# Fitting a helical minibinder to a YdhG-like protein

The surface covered on this target, a YdhG-like domain-containing protein, is a patch of strands and loops rich in aromatic side chains and bordered by lysines and arginines. A 75-residue minibinder lays its first helix across the patch, with further contacts from its second and third helices. All structures and binding effects described here are computed, not measured.

Target sequence: MDEVVAYLDRFPAEVRARLEALRAMVRERCPLAVESVSYGLIGYKLGGRPLIYLGGFKNHIGLYATPVGHEAFAAEFAAYKQGKGSVQFPLSEPLPTDLIARVIAHRVEAVSEELPAIGRPATGALAEIGVTRAGQLADYSEKELLALHGVGQKAIRLLREAGVRLRDD

Starting binder: SNEDRLAEIFIFYDALIELIDEDDEERVEQAFDDMDEDELDIFLFALSYILNNEKLSEDFADMLEEQLEKLERLR

Modelled complex:
Amino acid sequence: MDEVVAYLDRFPAEVRARLEALRAMVRERCPLAVESVSYGLIGYKLGGRPLIYLGGFKNHIGLYATPVGHEAFAAEFAAYKQGKGSVQFPLSEPLPTDLIARVIAHRVEAVSEELPAIGRPATGALAEIGVTRAGQLADYSEKELLALHGVGQKAIRLLREAGVRLRDD
Amino acid sequence: SNEDRLAEIFIFYDALIELIDEDDEERVEQAFDDMDEDELDIFLFALSYILNNEKLSEDFADMLEEQLEKLERLR
């Protein structure tokens, strides 16, 4: 049985439906994110970096957008119970889907804007041509990047796994 | 990176506290089973922090210490 299906099977329909809705929202906004069950949560990583996590509980849904992500939405999360890198959405209320969608989009942009961990030689080579943010790579093809000394196939694979768009994409 | 690792530590810390608050010992234990090597350091730090900084029932403290000992044997 798929580990995520097994995770979902433990919950009542009300909790499962909310988790499935959130899963769909993450997949729609970040189709390259890798989904797994980690830390007792449904976790999403982009290029090996933590993106967002979802949890089912008796009386709430947990959203775990990292401490940096939660700091960015501190004012809007103030109405909810929070942890160090989490916010709780009670089952007694509908999910604030517009807020959650903005949190997901913000996390995707933040992880996508930071250059992923692609190795020091590749990072240095990109810096030499003025590329310090992932969004700048949309102006370059895979072939152009491979022509840089220090950028190899592994670096390209890591960029693609992180969801970085290149010009030929 | 250290920032990414710290983020995962706090995520796991929050998830464990929420399960402890629900008195759900089975889910706490299940979260520890099938842990891979990448999760080991995160779990050890989060678990040690919880044991040192939270008021826990005797039963949960005993269970968490048992999981800590299992993980230290795997290292």

Each variant is compared with the parent sequence, the best design so far, and its mutations are discarded unless stated otherwise. Residues belong to the binder unless identified as the target's.

## Helix 1 and the neighboring helix 2

The pair E8→K and I11→Y is predicted to weaken affinity greatly. In the parent, E8 forms a salt bridge with target K45 and hydrogen bonds with target Y39 and Y53, while I11 rests on target Y53, Y64 and T66. Charge reversal and crowding are both plausible causes, but the variant cannot be placed reliably on the target.

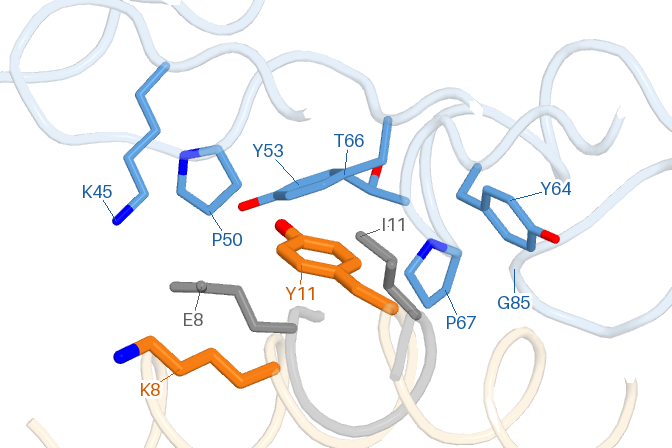
E8→K and I11→Y near target K45, Y53 and Y64, with old side chains gray, new ones orange and target residues blue. Each close-up shows one of several predicted models, with close polar atoms joined by dashes; the text goes by what most predictions agree on, which may be fewer bonds.

With I11→K and R27→Q, binding is expected to be severely compromised. The lysine would bring a charge against aromatic rings, and the glutamine replaces a helix 2 arginine that hydrogen-bonds to target Y7 and the backbone of target G56. No dependable bound structure emerges to show which matters more.

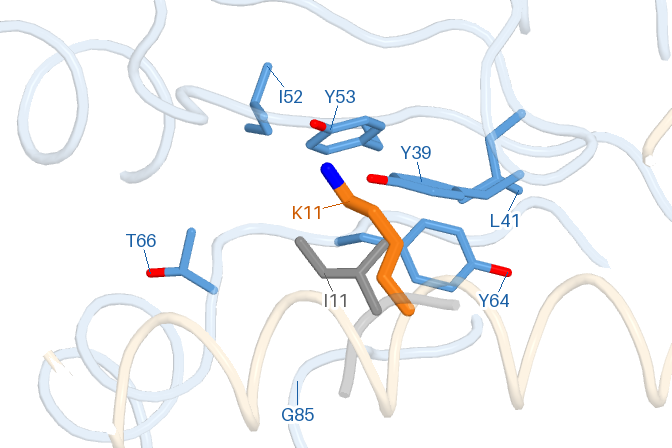
I11→K, overlaid on the parent's pose, near target Y53, Y64 and T66.

Placed in the parent sequence, A7→I with Y13→D appears unfavorable to predicted binding. I7 keeps the contact with target T66 and adds target P50, while D13 replaces packing against target K84 with a salt bridge. However, I11 leaves target T66 and E39 stops packing against target Y39, so local gains may come at the expense of overall fit.

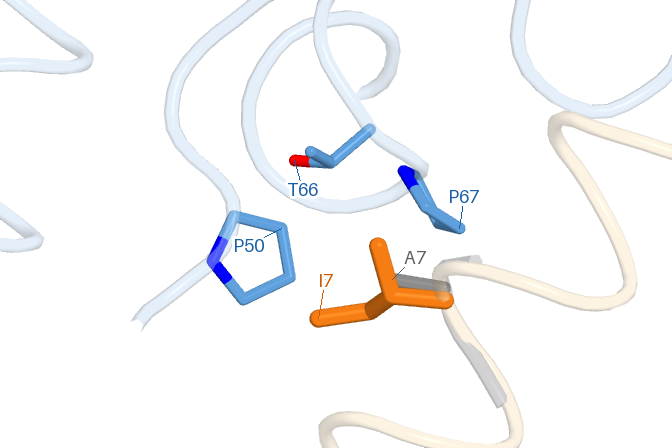
A7→I beside target P50, T66 and P67.

Relative to the parent sequence, D4→F with R27→L gives a far poorer predicted binder. The salt bridge from D4 to target R49 disappears, and neither new side chain holds a steady contact. Hydrophobic residues seem to find little to grip at these charged edges.

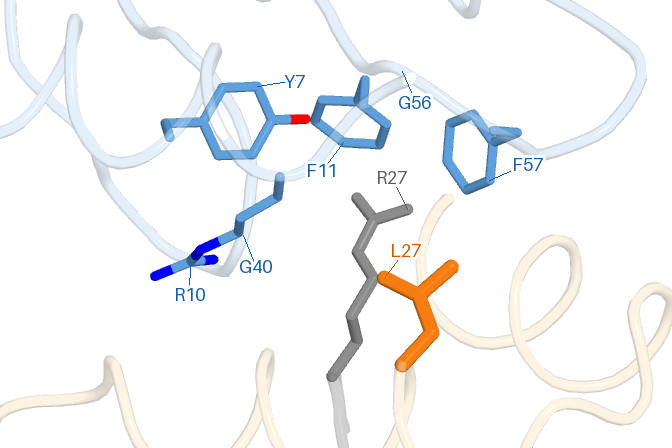
R27→L near target Y7, R10, F11 and G56.

The I11→V variant is predicted to bind about as well as the parent sequence, which stays in place. Valine, one carbon smaller, loses target T66 but still meets target Y53 and Y64. Contact with those rings may be what this position chiefly supplies.

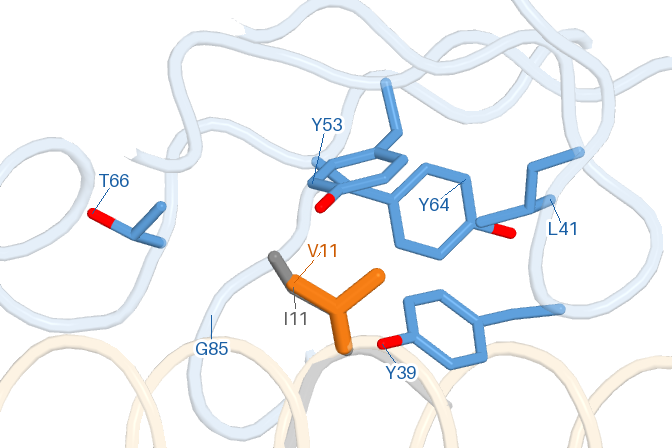
I11→V among target Y53, Y64 and T66.

Together, F12→V and L19→K improve predicted affinity, and both are carried forward. V12 still touches target Y39, and K19 still lies against target F57, presumably through its hydrocarbon stem. Nearby, E18 gains a hydrogen bond to target S86 and E22 one to the backbone of target N59. R27 loses its bond to target Y7 but escapes the like charge of target R10. The benefit may lie in these adjustments, and it cannot be assigned to either mutation.

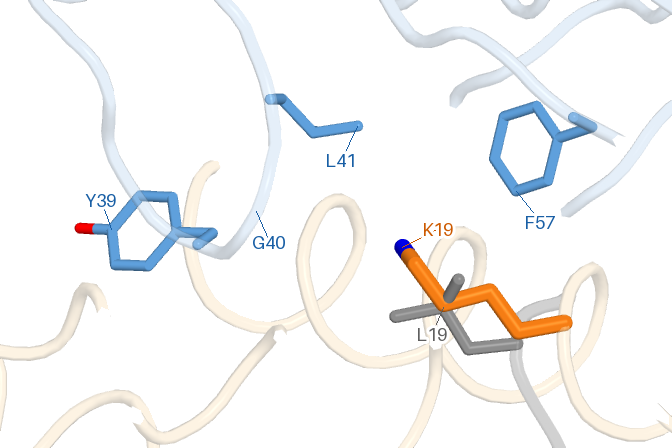
L19→K near target L41 and F57.

## Helix 2 and the loop before it

If D24→L and D34→E are introduced, modelled binding suffers badly. In the parent, loop residue D24 lies against target K58, while D34 in helix 2 pairs with target R10 and touches target V37. The variant's placement is too uncertain to reveal what becomes of these contacts.

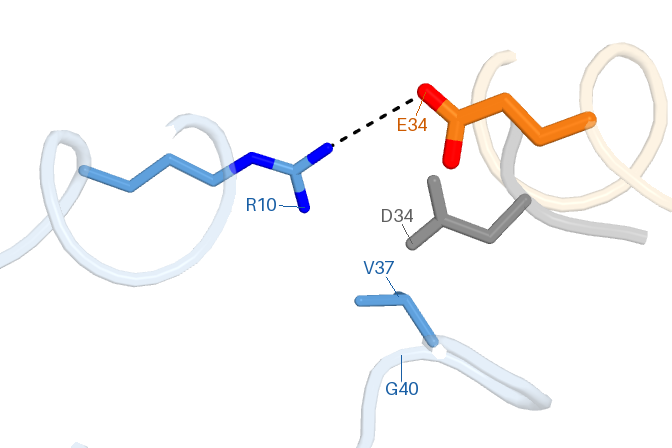
D34→E, from the double variant, near target R10, V37 and G40.

On its own, D34→E seems favorable to predicted binding, and it joins the parent sequence. Glutamate keeps the salt bridge with target R10, perhaps at a more comfortable reach, although its contact with target V37 and the bond from E39 to target S38 are lost. This points to D24→L as the damaging half of the preceding pair.

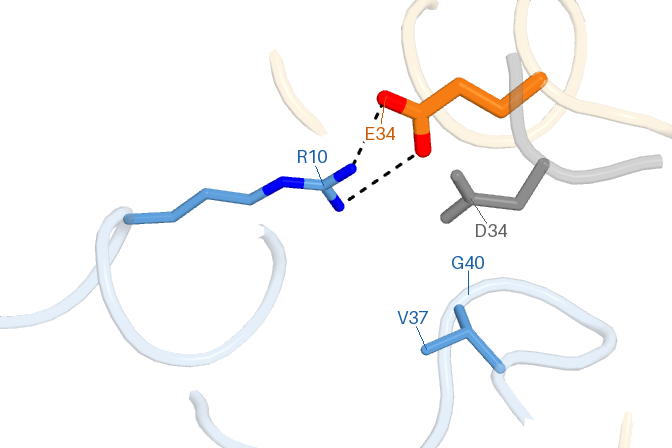
D34→E alone, near target R10, V37 and G40.

## Polar contacts of helices 1 and 3

Compared with the parent sequence, D14→N with E39→Y makes a poorer predicted binder. D14 hydrogen-bonds to the backbone of target K84, G85 and S86, an arrangement well suited to a carboxylate. Of these backbone bonds, asparagine keeps only the first, though it still bonds to the target S86 side chain. The new tyrosine in helix 3 bonds to target K45, apparently without making up the difference.

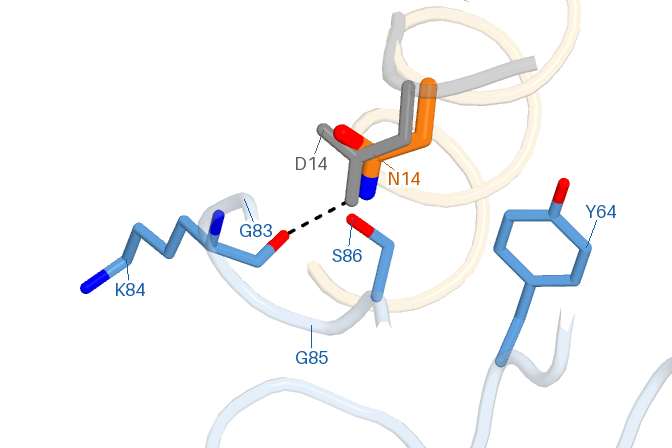
D14→N beside target Y64, K84, G85 and S86.

The Y13→Q and E18→N variant, set against the parent sequence, is a much weaker binder in the prediction. Q13 gives up the tyrosine's packing against target K84, and D14 stops packing there too. N18 still touches target F57 and H60 and bonds to target Y64, but trades hydrogen bonds with target H60 and S86 for one with target Q88. Either mutation could be responsible.

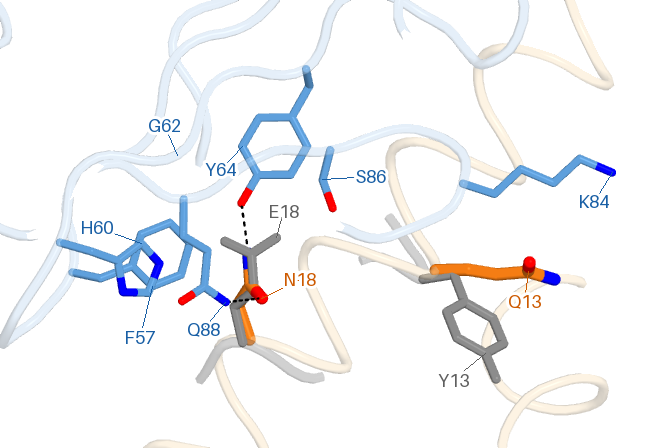
Y13→Q and E18→N near target F57, H60, Y64, K84 and Q88.

Combining E22→F with D24→E sharply weakens predicted affinity. In the parent, both positions touch target K58, and E22 hydrogen-bonds to target K58, N59 and H60. A phenyl ring cannot replace those bonds, a likely explanation that remains tentative because the variant has no well-defined bound position.

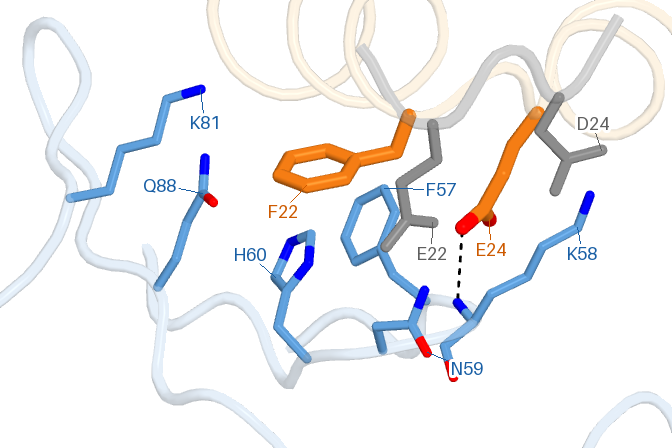
E22→F and D24→E near target F57, K58, N59 and H60.

With I11→V and E18→A, binding is expected to improve, and both mutations are kept. V11 touches target Y39 as well as target Y53 and Y64, and E39 gains a bond to the backbone of target Y39. A18 retains only the contact with target F57. Because I11→V was neutral in an earlier parent, alanine may be the main contributor, although it is not tested alone. The glutamate's hydrogen bonds may not have repaid the cost of removing its charge from water.

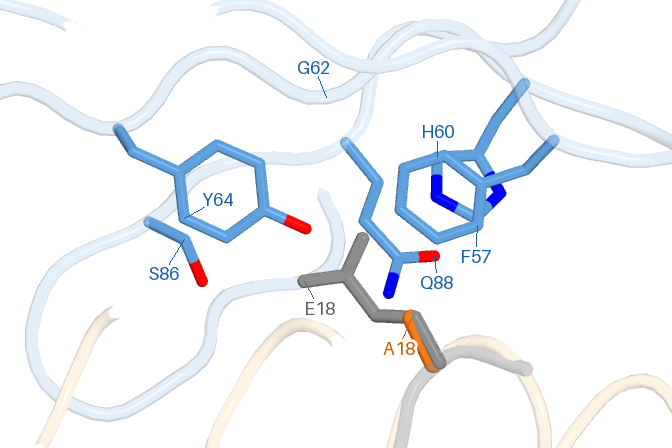
E18→A near target F57, H60, Y64 and S86.

In the new parent sequence, E22→D with E39→Q looks strongly unfavorable to computed binding. The shorter D22 keeps its bond to the backbone of target K58 but no longer reaches target N59 or H60, and D24 loses target K58. Q39 still rests on target Y39 but drops the backbone bond. Even conservative substitutions can evidently upset hydrogen-bond geometry.

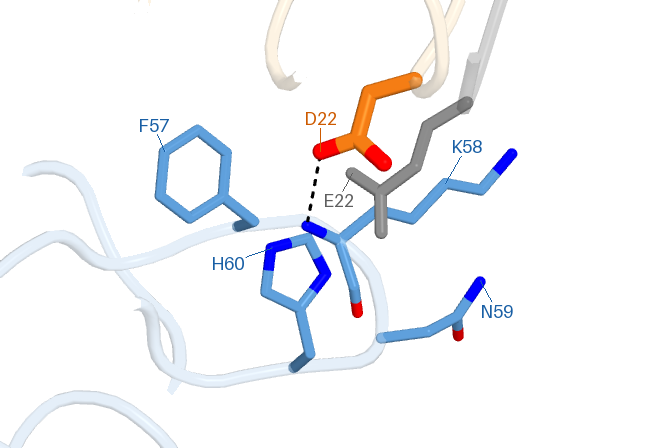
E22→D beside target F57, K58, N59 and H60.

## The flanks of the aromatic patch

Relative to the parent sequence, F10→V with K19→L yields a far poorer predicted binder. V10 still meets target P67 and K84, and L19 still meets target F57, so their partners alone do not explain the drop. Elsewhere, E8 and V11 stop packing against target Y39, and Y13 leaves target K84. Losing the large ring, reversing the earlier lysine mutation, or both may unsettle helix 1.

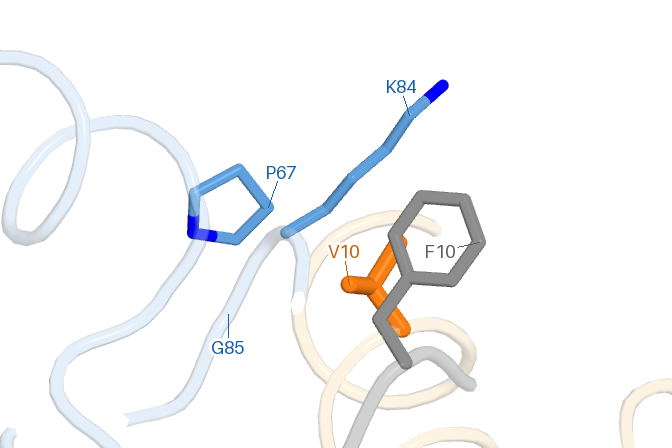
F10→V near target P67, K84 and G85.

The E34→M and E39→Q variant is predicted to bind more weakly than the parent sequence. Uncharged methionine cannot form the salt bridge with target R10 and finds no lasting partner. Q39 again lacks the backbone bond to target Y39, so each mutation removes a polar contact that may matter.

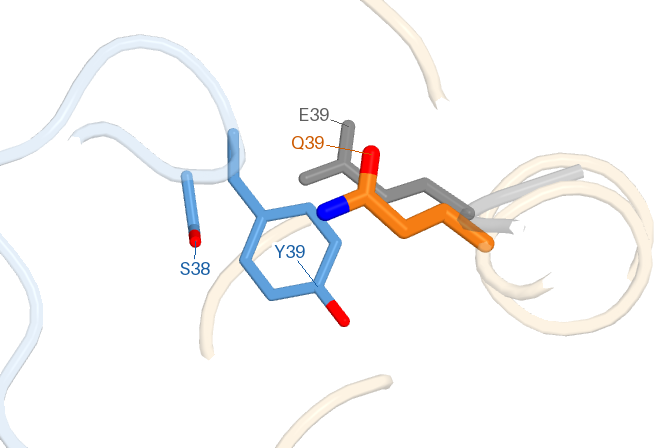
E39→Q beside target S38 and Y39.

The pair E3→K and E22→D weakens predicted affinity. Early in helix 1, K3 removes a like-charge pairing with target E114 but only grazes that residue. D22 again falls short of target N59 and H60, and here loses target F57 too. Both variants containing this aspartate fare worse, suggesting that length matters at position 22.

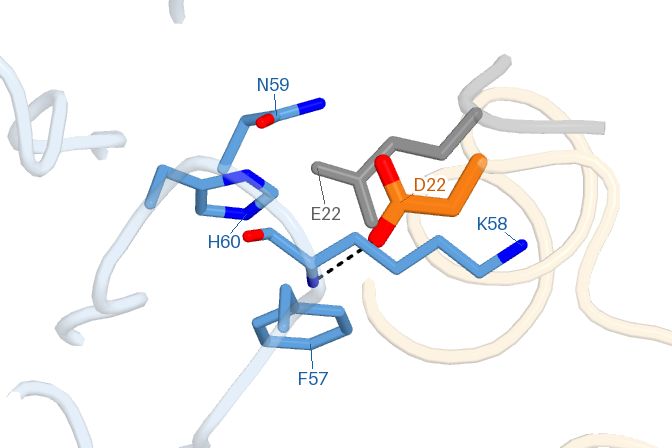
E22→D near target F57, K58, N59 and H60.

If A31→V is made in helix 2, binding is expected to be compromised. Alanine has no steady contact, whereas valine reaches target Y39. Yet E39 loses its backbone bond to that tyrosine, and E22 its bond to target H60. The extra bulk may push the binder out of a better fit.

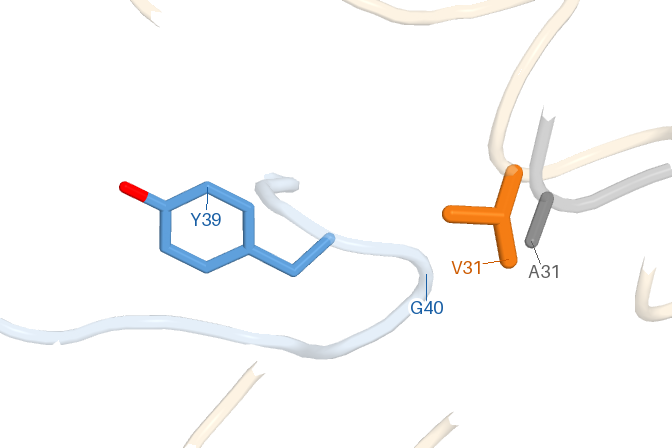
A31→V beside target Y39 and G40.

## The whole interface

The best design carries I11→V, F12→V, E18→A, L19→K and D34→E. It is predicted to bind far better than the starting design, and its interface is modelled with confidence.

Final binder: SNEDRLAEIFVVYDALIAKIDEDDEERVEQAFDEMDEDELDIFLFALSYILNNEKLSEDFADMLEEQLEKLERLR

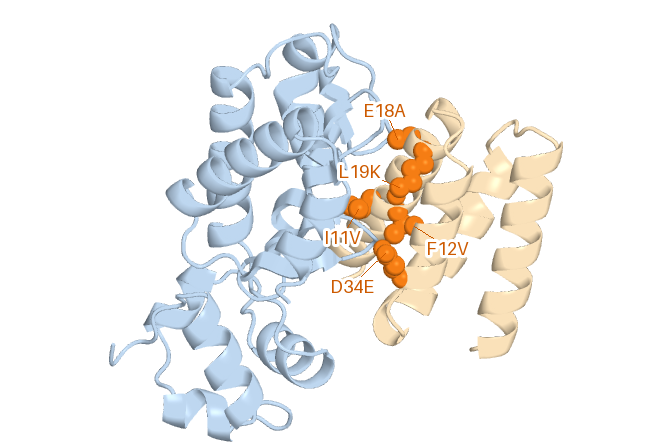
The final complex, with the target pale blue, the binder pale orange and side chains that differ from the start as orange spheres.

The predictions favor compact, nonpolar side chains at binder positions 11, 12 and 18, facing the aromatic patch of target Y39, Y53, F57 and Y64. The best design also keeps the rings of F10 and Y13 against target K84, lysine at position 19, and a small alanine at position 31.

Around this center, the predictions favor acidic residues. D4, E8 and E34 pair with target R49, K45 and R10, respectively. D14, E22 and E39 bond to the target's backbone, and D24 sits beside target K58. Glutamate is preferred to aspartate at position 34, and probably at position 22.

Most other preferences rest on paired mutations and are less certain. With that caution, the predictions argue against charge or a large ring at position 11, extra bulk at position 31, and replacing R27 or the surrounding acidic contacts with hydrophobic side chains.